# Fitting a minibinder to an SIS domain-containing protein

The surface our binder covers on its target, an SIS domain-containing protein, is mostly loops. A serine-rich loop offers hydroxyls and backbone groups for hydrogen bonding, with a lysine just beyond it. Another loop presents a proline and a methionine for nonpolar packing.

Target sequence: MDTKDVLSKILTEISAQVSSINEEQLSQFKNAIIAAQHIFLAGTGRSGLMIGAFANRLMHLGLNVSLITEISKPRANVGDLLILGSSSGETKSLIAYANQAKALGVKIILFTTNSNSSLAKLADNIVAIPIKVLELNQPMGSTFEQLSLLTYDSIVYSLMTELQQTPELMKNRHANIE

Starting minibinder, 71 residues: GGFREDHYALLDEVEANPGLTPEEIKEKLLAVALGGTDEEEVINALYNFYEEFPDLEMVATEARRAYLASQ

The predicted pose of the binder on its target:
Amino acid sequence: MDTKDVLSKILTEISAQVSSINEEQLSQFKNAIIAAQHIFLAGTGRSGLMIGAFANRLMHLGLNVSLITEISKPRANVGDLLILGSSSGETKSLIAYANQAKALGVKIILFTTNSNSSLAKLADNIVAIPIKVLELNQPMGSTFEQLSLLTYDSIVYSLMTELQQTPELMKNRHANIE
Amino acid sequence: GGFREDHYALLDEVEANPGLTPEEIKEKLLAVALGGTDEEEVINALYNFYEEFPDLEMVATEARRAYLASQ
């Protein structure tokens, strides 16, 4: 099977999941982002890379963001938001972050495939990305990671209008020492 | 939490024993998976293993393949 055929199958599988994503959950997530004073983000493995891409775009929108792994992140307070990405919703390090955030009164939103998970019970809101029957035998986590990235980008696009962020304004926030 | 005690015991064992080979870990992970009764719950536990040990992504993928082939 040619590489372009594989790409087409990946896109077909991702497209099949879009109708299962709940628009009200996405709306609640966008509202939480707009309301947040500072946004902390975390995930593990490739989910962590996708969260990193999201953090970068949120910064381009003019929002105050930090990955949990950043040494220069500010102190967390009430009015802040913690965004977690975990398919299982059971990652020990993320549960520890969620418990700390909850003790501080920081709002928690989770991207997950498991609405009944420990993280989902700790979260104030979830975005459920149910992954159903897949034809491609990709490495563990691939479809969740791929769909998460595209969903994050879709949220950013939608927020450009709500935050009155033009492409020009966003371009002016891109890093220029890299 | 969300999974069986033997799943969490395996996570602890892998964390505590860096000398375990990928093949040994795969055999242990598959054994835990085969002890499960709900396929969706087993698949979620295998995903959780990957999230706890991202460097063992292929081990989790191989265990999932073997589990599904046994169903």
């Amino acid at each position: 099977m040619d590489t372009k055929d594989v790409l087409s199958k990946i896109l077909t599988e991702i497209s099949a999941q879009v109708s299962s994503i709940n628009e009200e959950q996405l709306s609640q997530f966008k509202n939480a982002i707009i309301a947040a004073q500072h946004i902390f983000l975390a995930g593990t493995g490739r989910s962590g890379l996708m969260i990193g891409a999201f953090a970068n775009r949120l910064m381009h929108l003019g929002l105050n963001v930090s990955l949990i792994t950043e040494i220069s992140k500010p102190r967390a307070n009430v009015g802040d938001l913690l965004i977690l990405g975990s398919s299982s919703g059971e990652t020990k390090s993320l549960i520890a972050y969620a418990n700390q955030a909850k003790a501080l009164g920081v709002k928690i939103i989770l991207f997950t495939t498991n609405s009944n998970s420990s993280l989902a019970k700790l979260a104030d809101n979830i975005v459920a990305i149910p992954i159903k029957v897949l034809e491609l035998n990709q490495p563990m986590g691939s479809t969740f990671e791929q769909l998460s990235l595209l969903t994050y980008d879709s949220i950013v696009y939608s927020l450009m209008t709500e935050l009155q962020q033009t492409p020009e304004l966003m371009k002016n926030r891109h890093a220029n020492i890299e | 939490g969300g999974f069986r005690e033997d799943h969490y015991a395996l996570l602890d064992e892998v964390e505590a024993n860096p000398g375990l080979t990928p093949e040994e870990i795969k055999e242990k992970l598959l054994a835990v998976a085969l002890g499960g009764t709900d396929e969706e719950e087993v698949i979620n536990a295998l995903y959780n293993f990957y999230e706890e040990f991202p460097d063992l992504e292929m081990v989790a993928t191989e265990a999932r393949r073997a589990y599904l082939a046994s169903q």

All structures and binding changes here are computed, with nothing measured in the lab.

At the start, the binder's third helix sets Glu51 among the target's Ser86, Ser87, Ser88 and Thr91. Its fourth helix lies along target Pro139 and Met140, while Asp12 and Glu15 on its first helix form salt bridges with target Lys92. Each variant is built on the running best and compared with it.

## 1. E24Q, Y47M and N48Q

A quick check on E24Q, Y47M and N48Q together: gain, loss, or wash? A predicted gain, and this becomes the running best.

On helix 3, Met47 gives up the tyrosine's hydrogen bond to the target's Gly141 backbone, but keeps its packing and adds target Ser88. Gln48 retains a bond to the target's Glu90 backbone and leaves Ser88, which binder Asn44 now engages. Position 24, on helix 2, makes no lasting contact. Flexible methionine may fit the loops better, but no mutation can be credited alone.

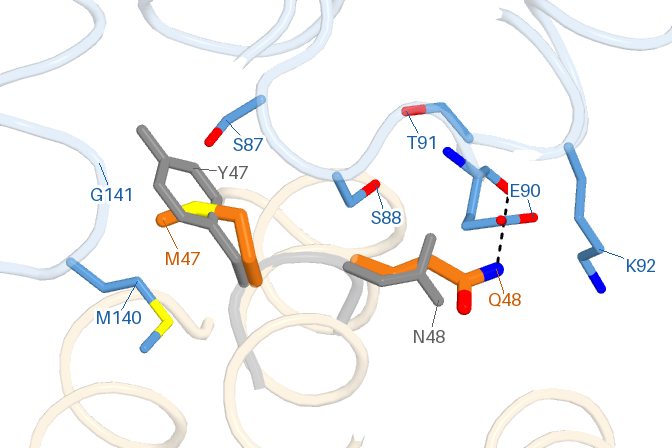
Y47M and N48Q, with old side chains gray, new ones orange, and target residues including Ser88, Glu90 and Met140 blue. The close-ups each come from a single predicted structure, whose polar contacts are dashed; the text follows the consensus of the predictions, so the two can differ.

## 2. L11N and N44Q

Is binding enhanced by L11N with N44Q? No, it is predicted to be greatly diminished.

Binder Asn44 bonds to the target's Ser88 backbone, whereas the longer glutamine rests against target Asn114. Binder Gln48 also loses its bond to target Glu90, suggesting a disturbed polar network. Position 11 only grazes target Lys92 either way, though losing leucine might unsettle helix 1.

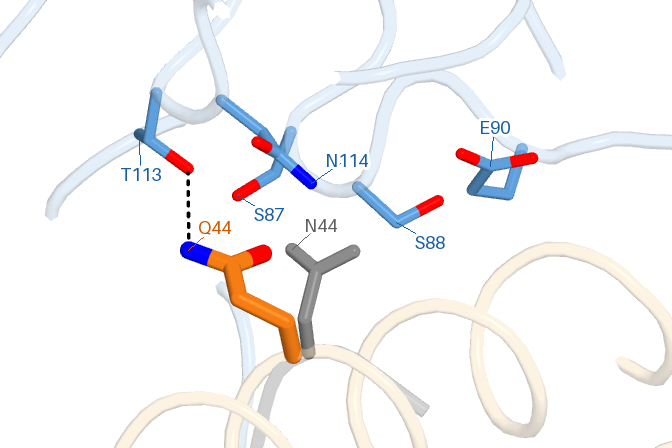
N44Q beside target Ser88, Glu90 and Asn114.

## 3. R64V

Is the effect of R64V on affinity positive, negative, or null? Strongly negative, in the prediction.

Arg64 reaches from helix 4 to bond with the target's Gln138 backbone and lie against Met140. With valine, the binder cannot be placed reliably. A short, branched side chain probably lacks the necessary reach, and it cannot donate that hydrogen bond.

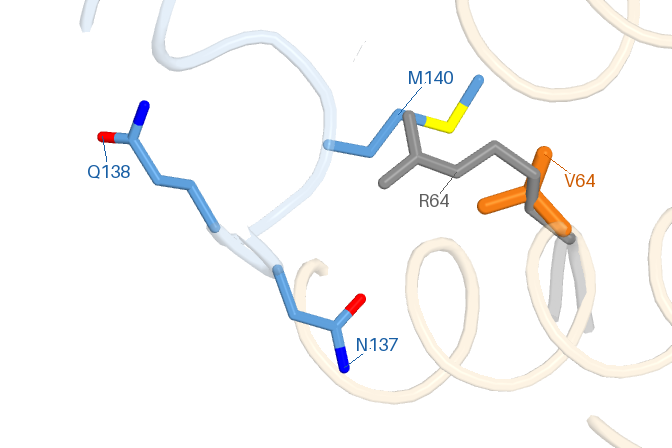
R64V near target Asn137, Gln138 and Met140.

## 4. M47N, E52T and R65S

How would M47N, E52T and R65S change engagement with the target? They sharply weaken modelled engagement, leaving no dependable pose.

In the running best, Met47 spans both target loops, Glu52 contacts target Thr91 and Lys92, and Arg65 merely brushes target Asn137. Small, polar asparagine plausibly sacrifices the methionine's packing, though the other mutations may contribute.

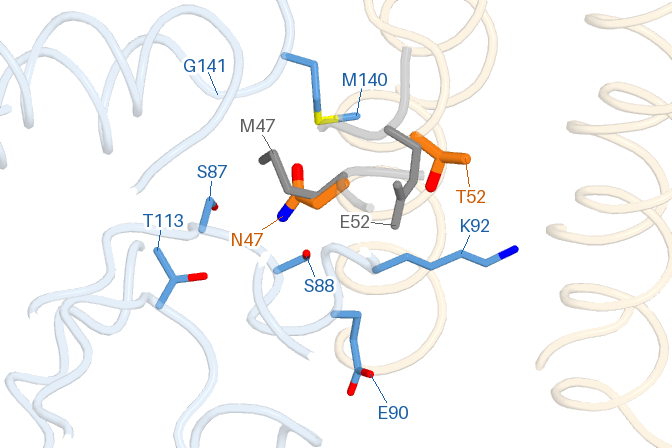
M47N and E52T with target Ser88, Lys92 and Met140.

## 5. E15A, M47L and M58F

Where does the E15A, M47L and M58F variant belong: stronger binder, weaker binder, or no change? A much weaker predicted binder.

Leu47 keeps most of the methionine's contacts but misses target Gly141. On helix 4, Phe58 loses the packing that Met58 has with target Pro139, and Ala15 drops a marginal contact with target Lys92. Several small losses may add up, even with nonpolar character conserved.

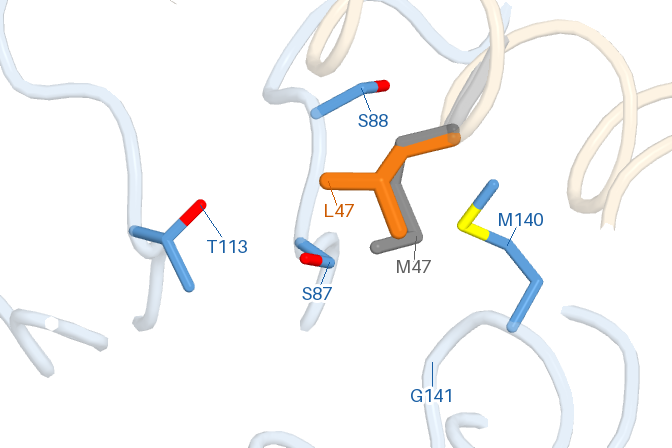
M47L among target Ser87, Ser88, Met140 and Gly141.

## 6. E52F

What happens to binding in the E52F variant? It is predicted to fall steeply.

Glu52, on helix 3, sits against target Thr91 and Lys92 and accepts a hydrogen bond from the lysine's backbone. Phenylalanine cannot supply that bond and may be too bulky for this polar spot. No convincing complex emerges.

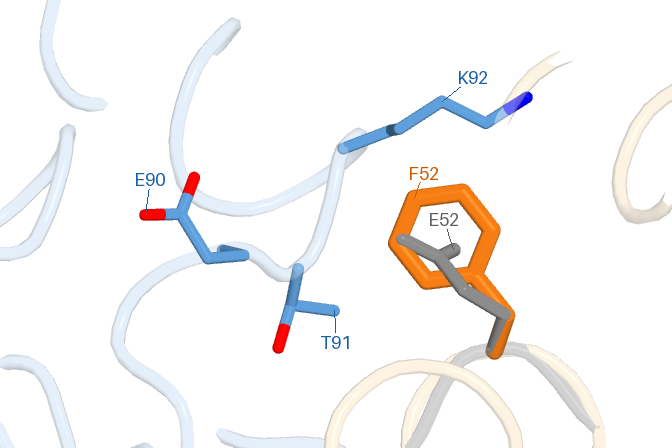
E52F overlaid on the earlier design's pose, beside target Glu90, Thr91 and Lys92.

## 7. E52D

And E52D: gain, loss, or wash? A computed gain, so Asp52 is carried forward.

Aspartate keeps the backbone bond and packing with target Lys92 while letting go of Thr91. Binder Tyr8 also leaves that lysine. Why should less contact help? Perhaps the shorter side chain presents the same carboxylate with less motion to give up.

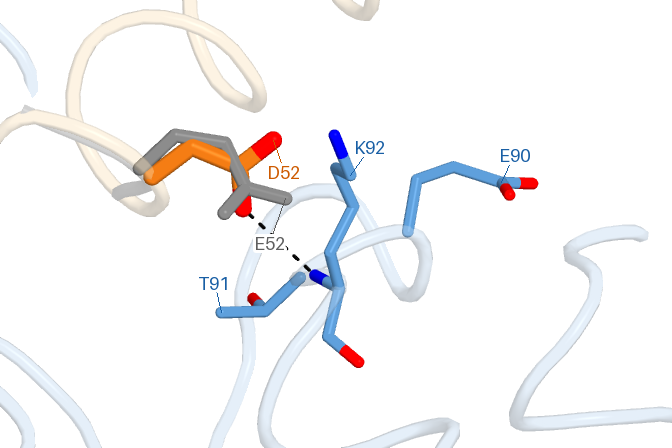
E52D next to target Glu90, Thr91 and Lys92.

## 8. M47Q and E57K

Do M47Q and E57K enhance binding? No, expected binding is severely diminished, and the binder's placement becomes uncertain.

Glutamine is about methionine's length but brings a polar amide toward target Met140. On helix 4, lysine reverses the charge of Glu57, which bonds to that target residue's backbone. Either change could be responsible.

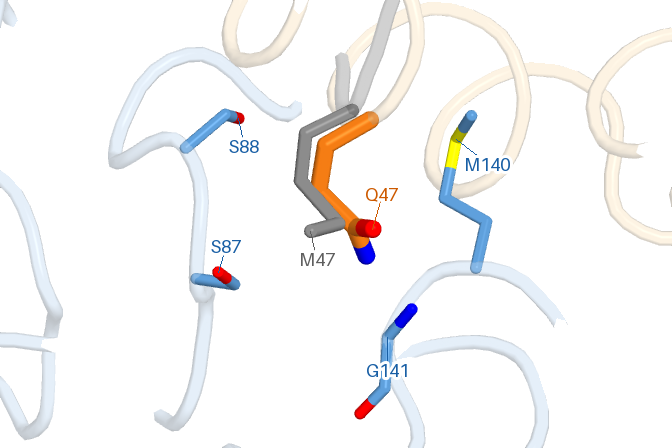
M47Q with target Ser87, Ser88, Met140 and Gly141.

## 9. E51G

Is E51G positive, negative, or null for affinity? The predicted effect is heavily negative, with no trustworthy pose.

Binder Glu51 hydrogen-bonds to the hydroxyls of target Ser86, Ser88 and Thr91, and to the backbone of Ser87 and Ser88. Such a cradle of donors suits a carboxylate. Glycine removes the whole side chain and may also loosen helix 3.

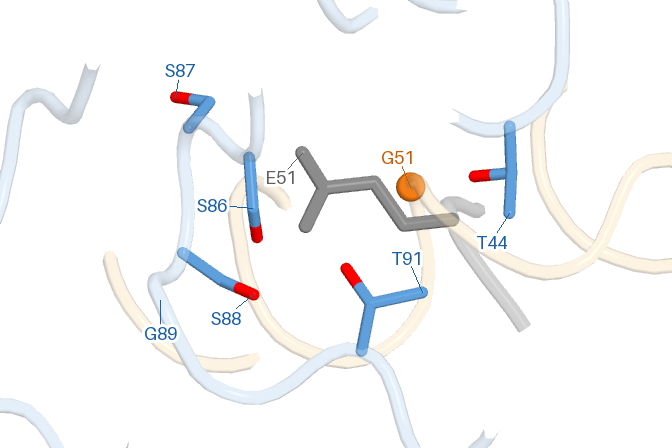
E51G superimposed on the earlier design's pose, with target Ser86, Ser87, Ser88 and Thr91.

## 10. E57V, A60F and R64F

What would E57V, A60F and R64F do to engagement? They weaken it drastically in the model, which finds no secure placement.

These helix 4 mutations remove side chains that bond to the target backbone at Met140 and Gln138. They also put a ring where little Ala60 meets target Met140. Lost bonds and crowding could both outweigh the added nonpolar surface.

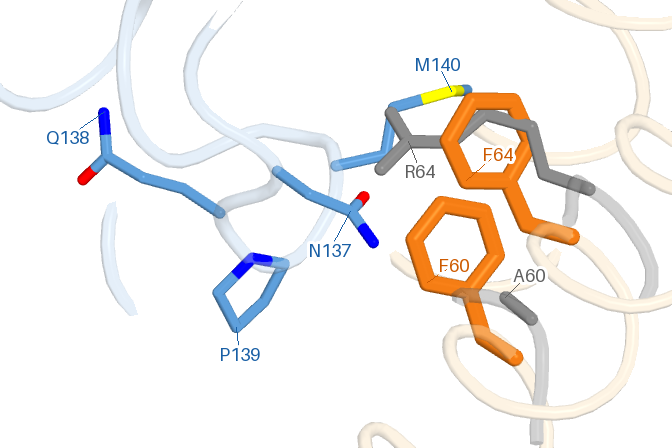
R64F and A60F near target Gln138, Pro139 and Met140.

## 11. G1S, Q48H and E57S

Which bin takes G1S, Q48H and E57S: stronger, weaker, or unchanged? Far weaker, by prediction, with the pose unresolved.

Binder Gly1 has no stable contact, so suspicion falls on the others. Histidine may not reproduce Gln48's bond to the target's Glu90 backbone, and Ser57 may be too short to reach target Met140.

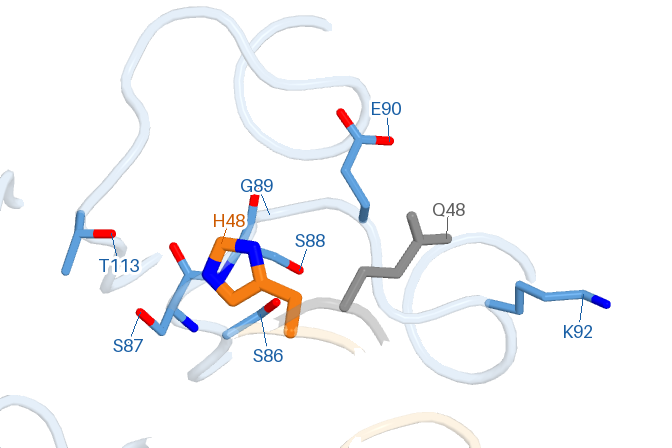
Q48H placed on the earlier design's pose, near target Ser88, Gly89 and Glu90.

## 12. P54R

Where does binding go with P54R? Far down, the prediction says, and no clear pose remains.

Pro54, in the loop between binder helices 3 and 4, nestles against target Gly45. Arginine loses proline's rigidity and could bring positive charge near target Arg46, so both shape and repulsion are plausible causes.

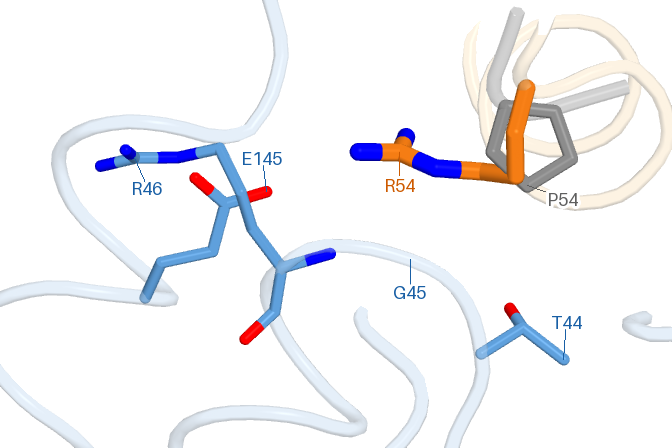
P54R beside target Thr44, Gly45, Arg46 and Glu145.

## 13. E57Y

Is E57Y a gain, a loss, or a wash? A predicted loss.

Binder Glu57 bonds to the target's Met140 backbone, whereas tyrosine only skims Pro139. The ring apparently finds too little packing to make up for the glutamate.

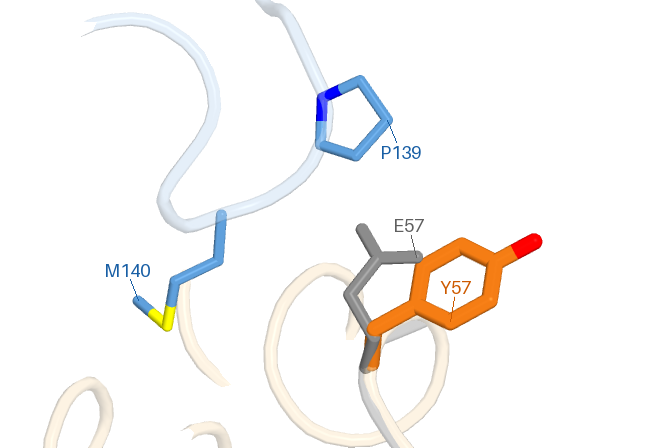
E57Y with target Pro139 and Met140.

## 14. D12V, M58V and A60R

Is binding enhanced by D12V, M58V and A60R? No, computed binding is much diminished, without a reliable arrangement of the pair.

Val12 cannot form the salt bridge to target Lys92, and Arg60 puts a long, charged side chain where alanine fits against target Met140. Binder Met58 has no persistent contact at this stage. The separate costs remain unknown.

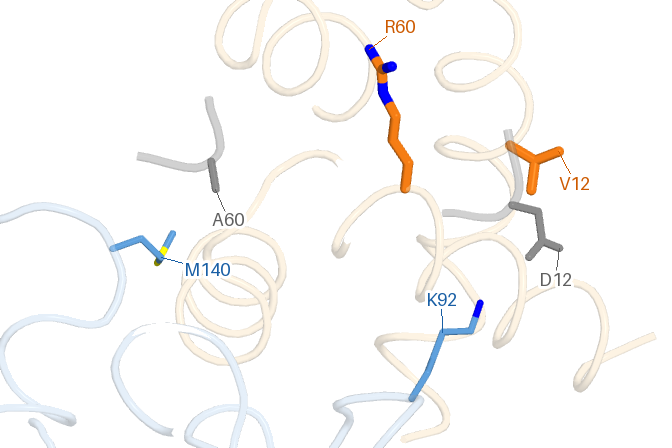
D12V and A60R mapped onto the earlier design's pose, with target Lys92 and Met140.

## 15. T61W and R64L

Do T61W and R64L affect affinity positively, negatively, or not at all? Very negatively, as modelled.

Both new helix 4 side chains touch the target: Trp61 at Gln138, Pro139 and Met140, and Leu64 at Met140. Yet the hydrogen bonds from Thr61 and Arg64 to that loop's backbone vanish. Packing alone seems a poor substitute.

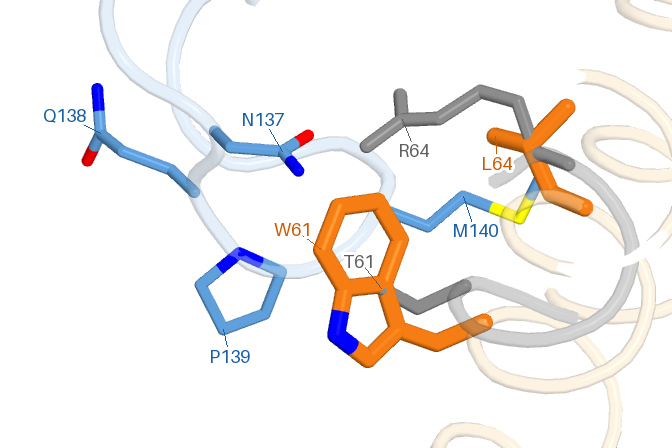
T61W and R64L along target Gln138, Pro139 and Met140.

## 16. H7F and E39K

How would H7F and E39K alter engagement? They strengthen predicted engagement, and both join the running best.

Neither position 7 on helix 1 nor position 39 on helix 3 touches the target consistently, before or after. The contacts do not explain this result.

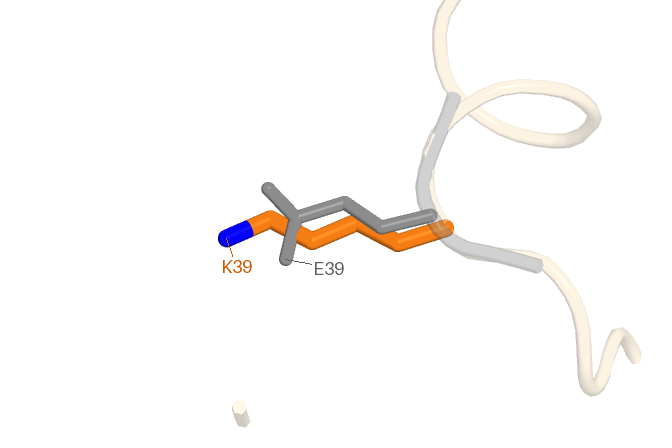
E39K on the binder, with no target residue close enough to draw.

## 17. Q48E and T61D

Do Q48E and T61D make a stronger binder, a weaker one, or no change? A weaker one, by prediction.

Glu48 still lies against target Glu90 but loses the backbone bond, and the like charges may repel. Asp61 keeps the bond to the target's Met140 backbone. Elsewhere, binder Asp12 and Asn44 lose their holds on target Lys92 and Ser88, respectively. Position 48 looks suspect but is not tested alone.

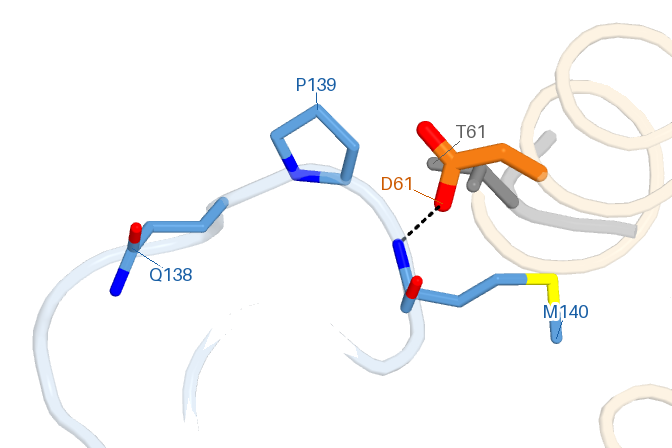
T61D beside target Gln138, Pro139 and Met140.

## 18. Y50F and E57L

What happens to binding with Y50F and E57L? It is expected to drop sharply, and the model settles on no firm pose.

Tyr50, on helix 3, touches target Met140 and bonds to target Glu145 and the Arg46 backbone. Phenylalanine lacks the hydroxyl for such bonds. Binder Glu57 now only grazes the target, but replacing it alone hurts in variant 13, so both mutations may matter.

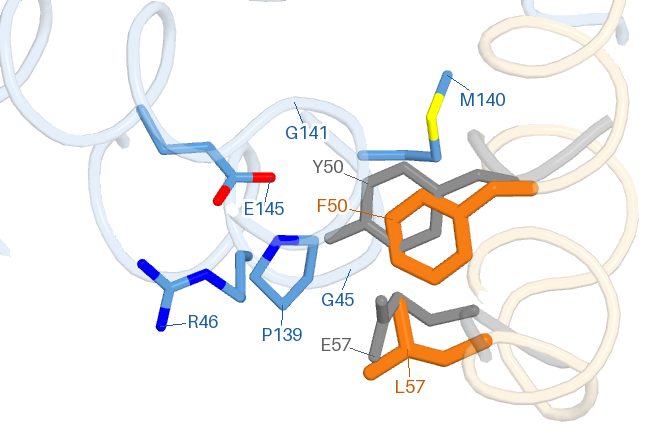
Y50F and E57L with target Arg46, Pro139, Met140 and Glu145.

## What this target wants

The overall best is variant 16, carrying H7F, E24Q, E39K, Y47M, N48Q and E52D. It is predicted to bind far better than the start, with a confidently modelled interface.

Its sequence: GGFREDFYALLDEVEANPGLTPEQIKEKLLAVALGGTDKEEVINALMQFYEDFPDLEMVATEARRAYLASQ

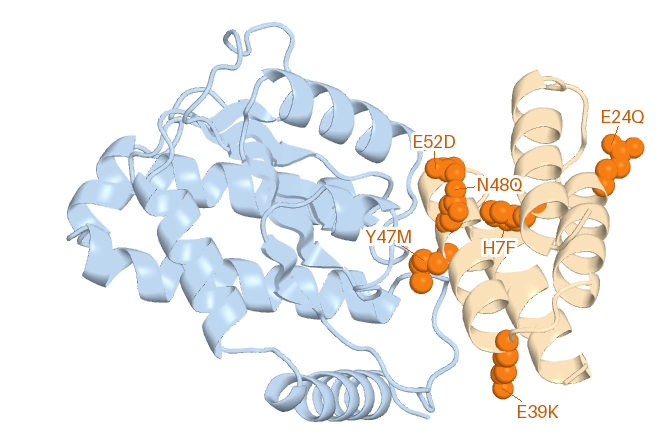
The whole final complex, with the target pale blue, the binder pale orange, and side chains that differ from the start as orange spheres.

On helix 3, the predictions favor a carboxylate at Glu51 to fill the target's serine-rich loop, and a short acid, Asp52, at the backbone of target Lys92. They also favor keeping Pro54 against target Gly45 and, on helix 4, Glu57 and the long Arg64 beside the target's Met140 loop. Single mutations support each of these choices.

Evidence from combined mutations is less direct. It favors a binder with flexible Met47 between the loops, neutral amides at Asn44 and Gln48, a hydroxyl-bearing ring at Tyr50, small Ala60 and hydrogen-bonding Thr61, with acidic Asp12 and Glu15 facing target Lys92.

The predictions disfavor stripping the binder's Glu51 side chain, placing an acid at position 48 beside target Glu90, or putting arginine at positions 54 and 60. Most consistently, they disfavor trading side chains that hydrogen-bond to the target's exposed backbone for nonpolar or aromatic ones.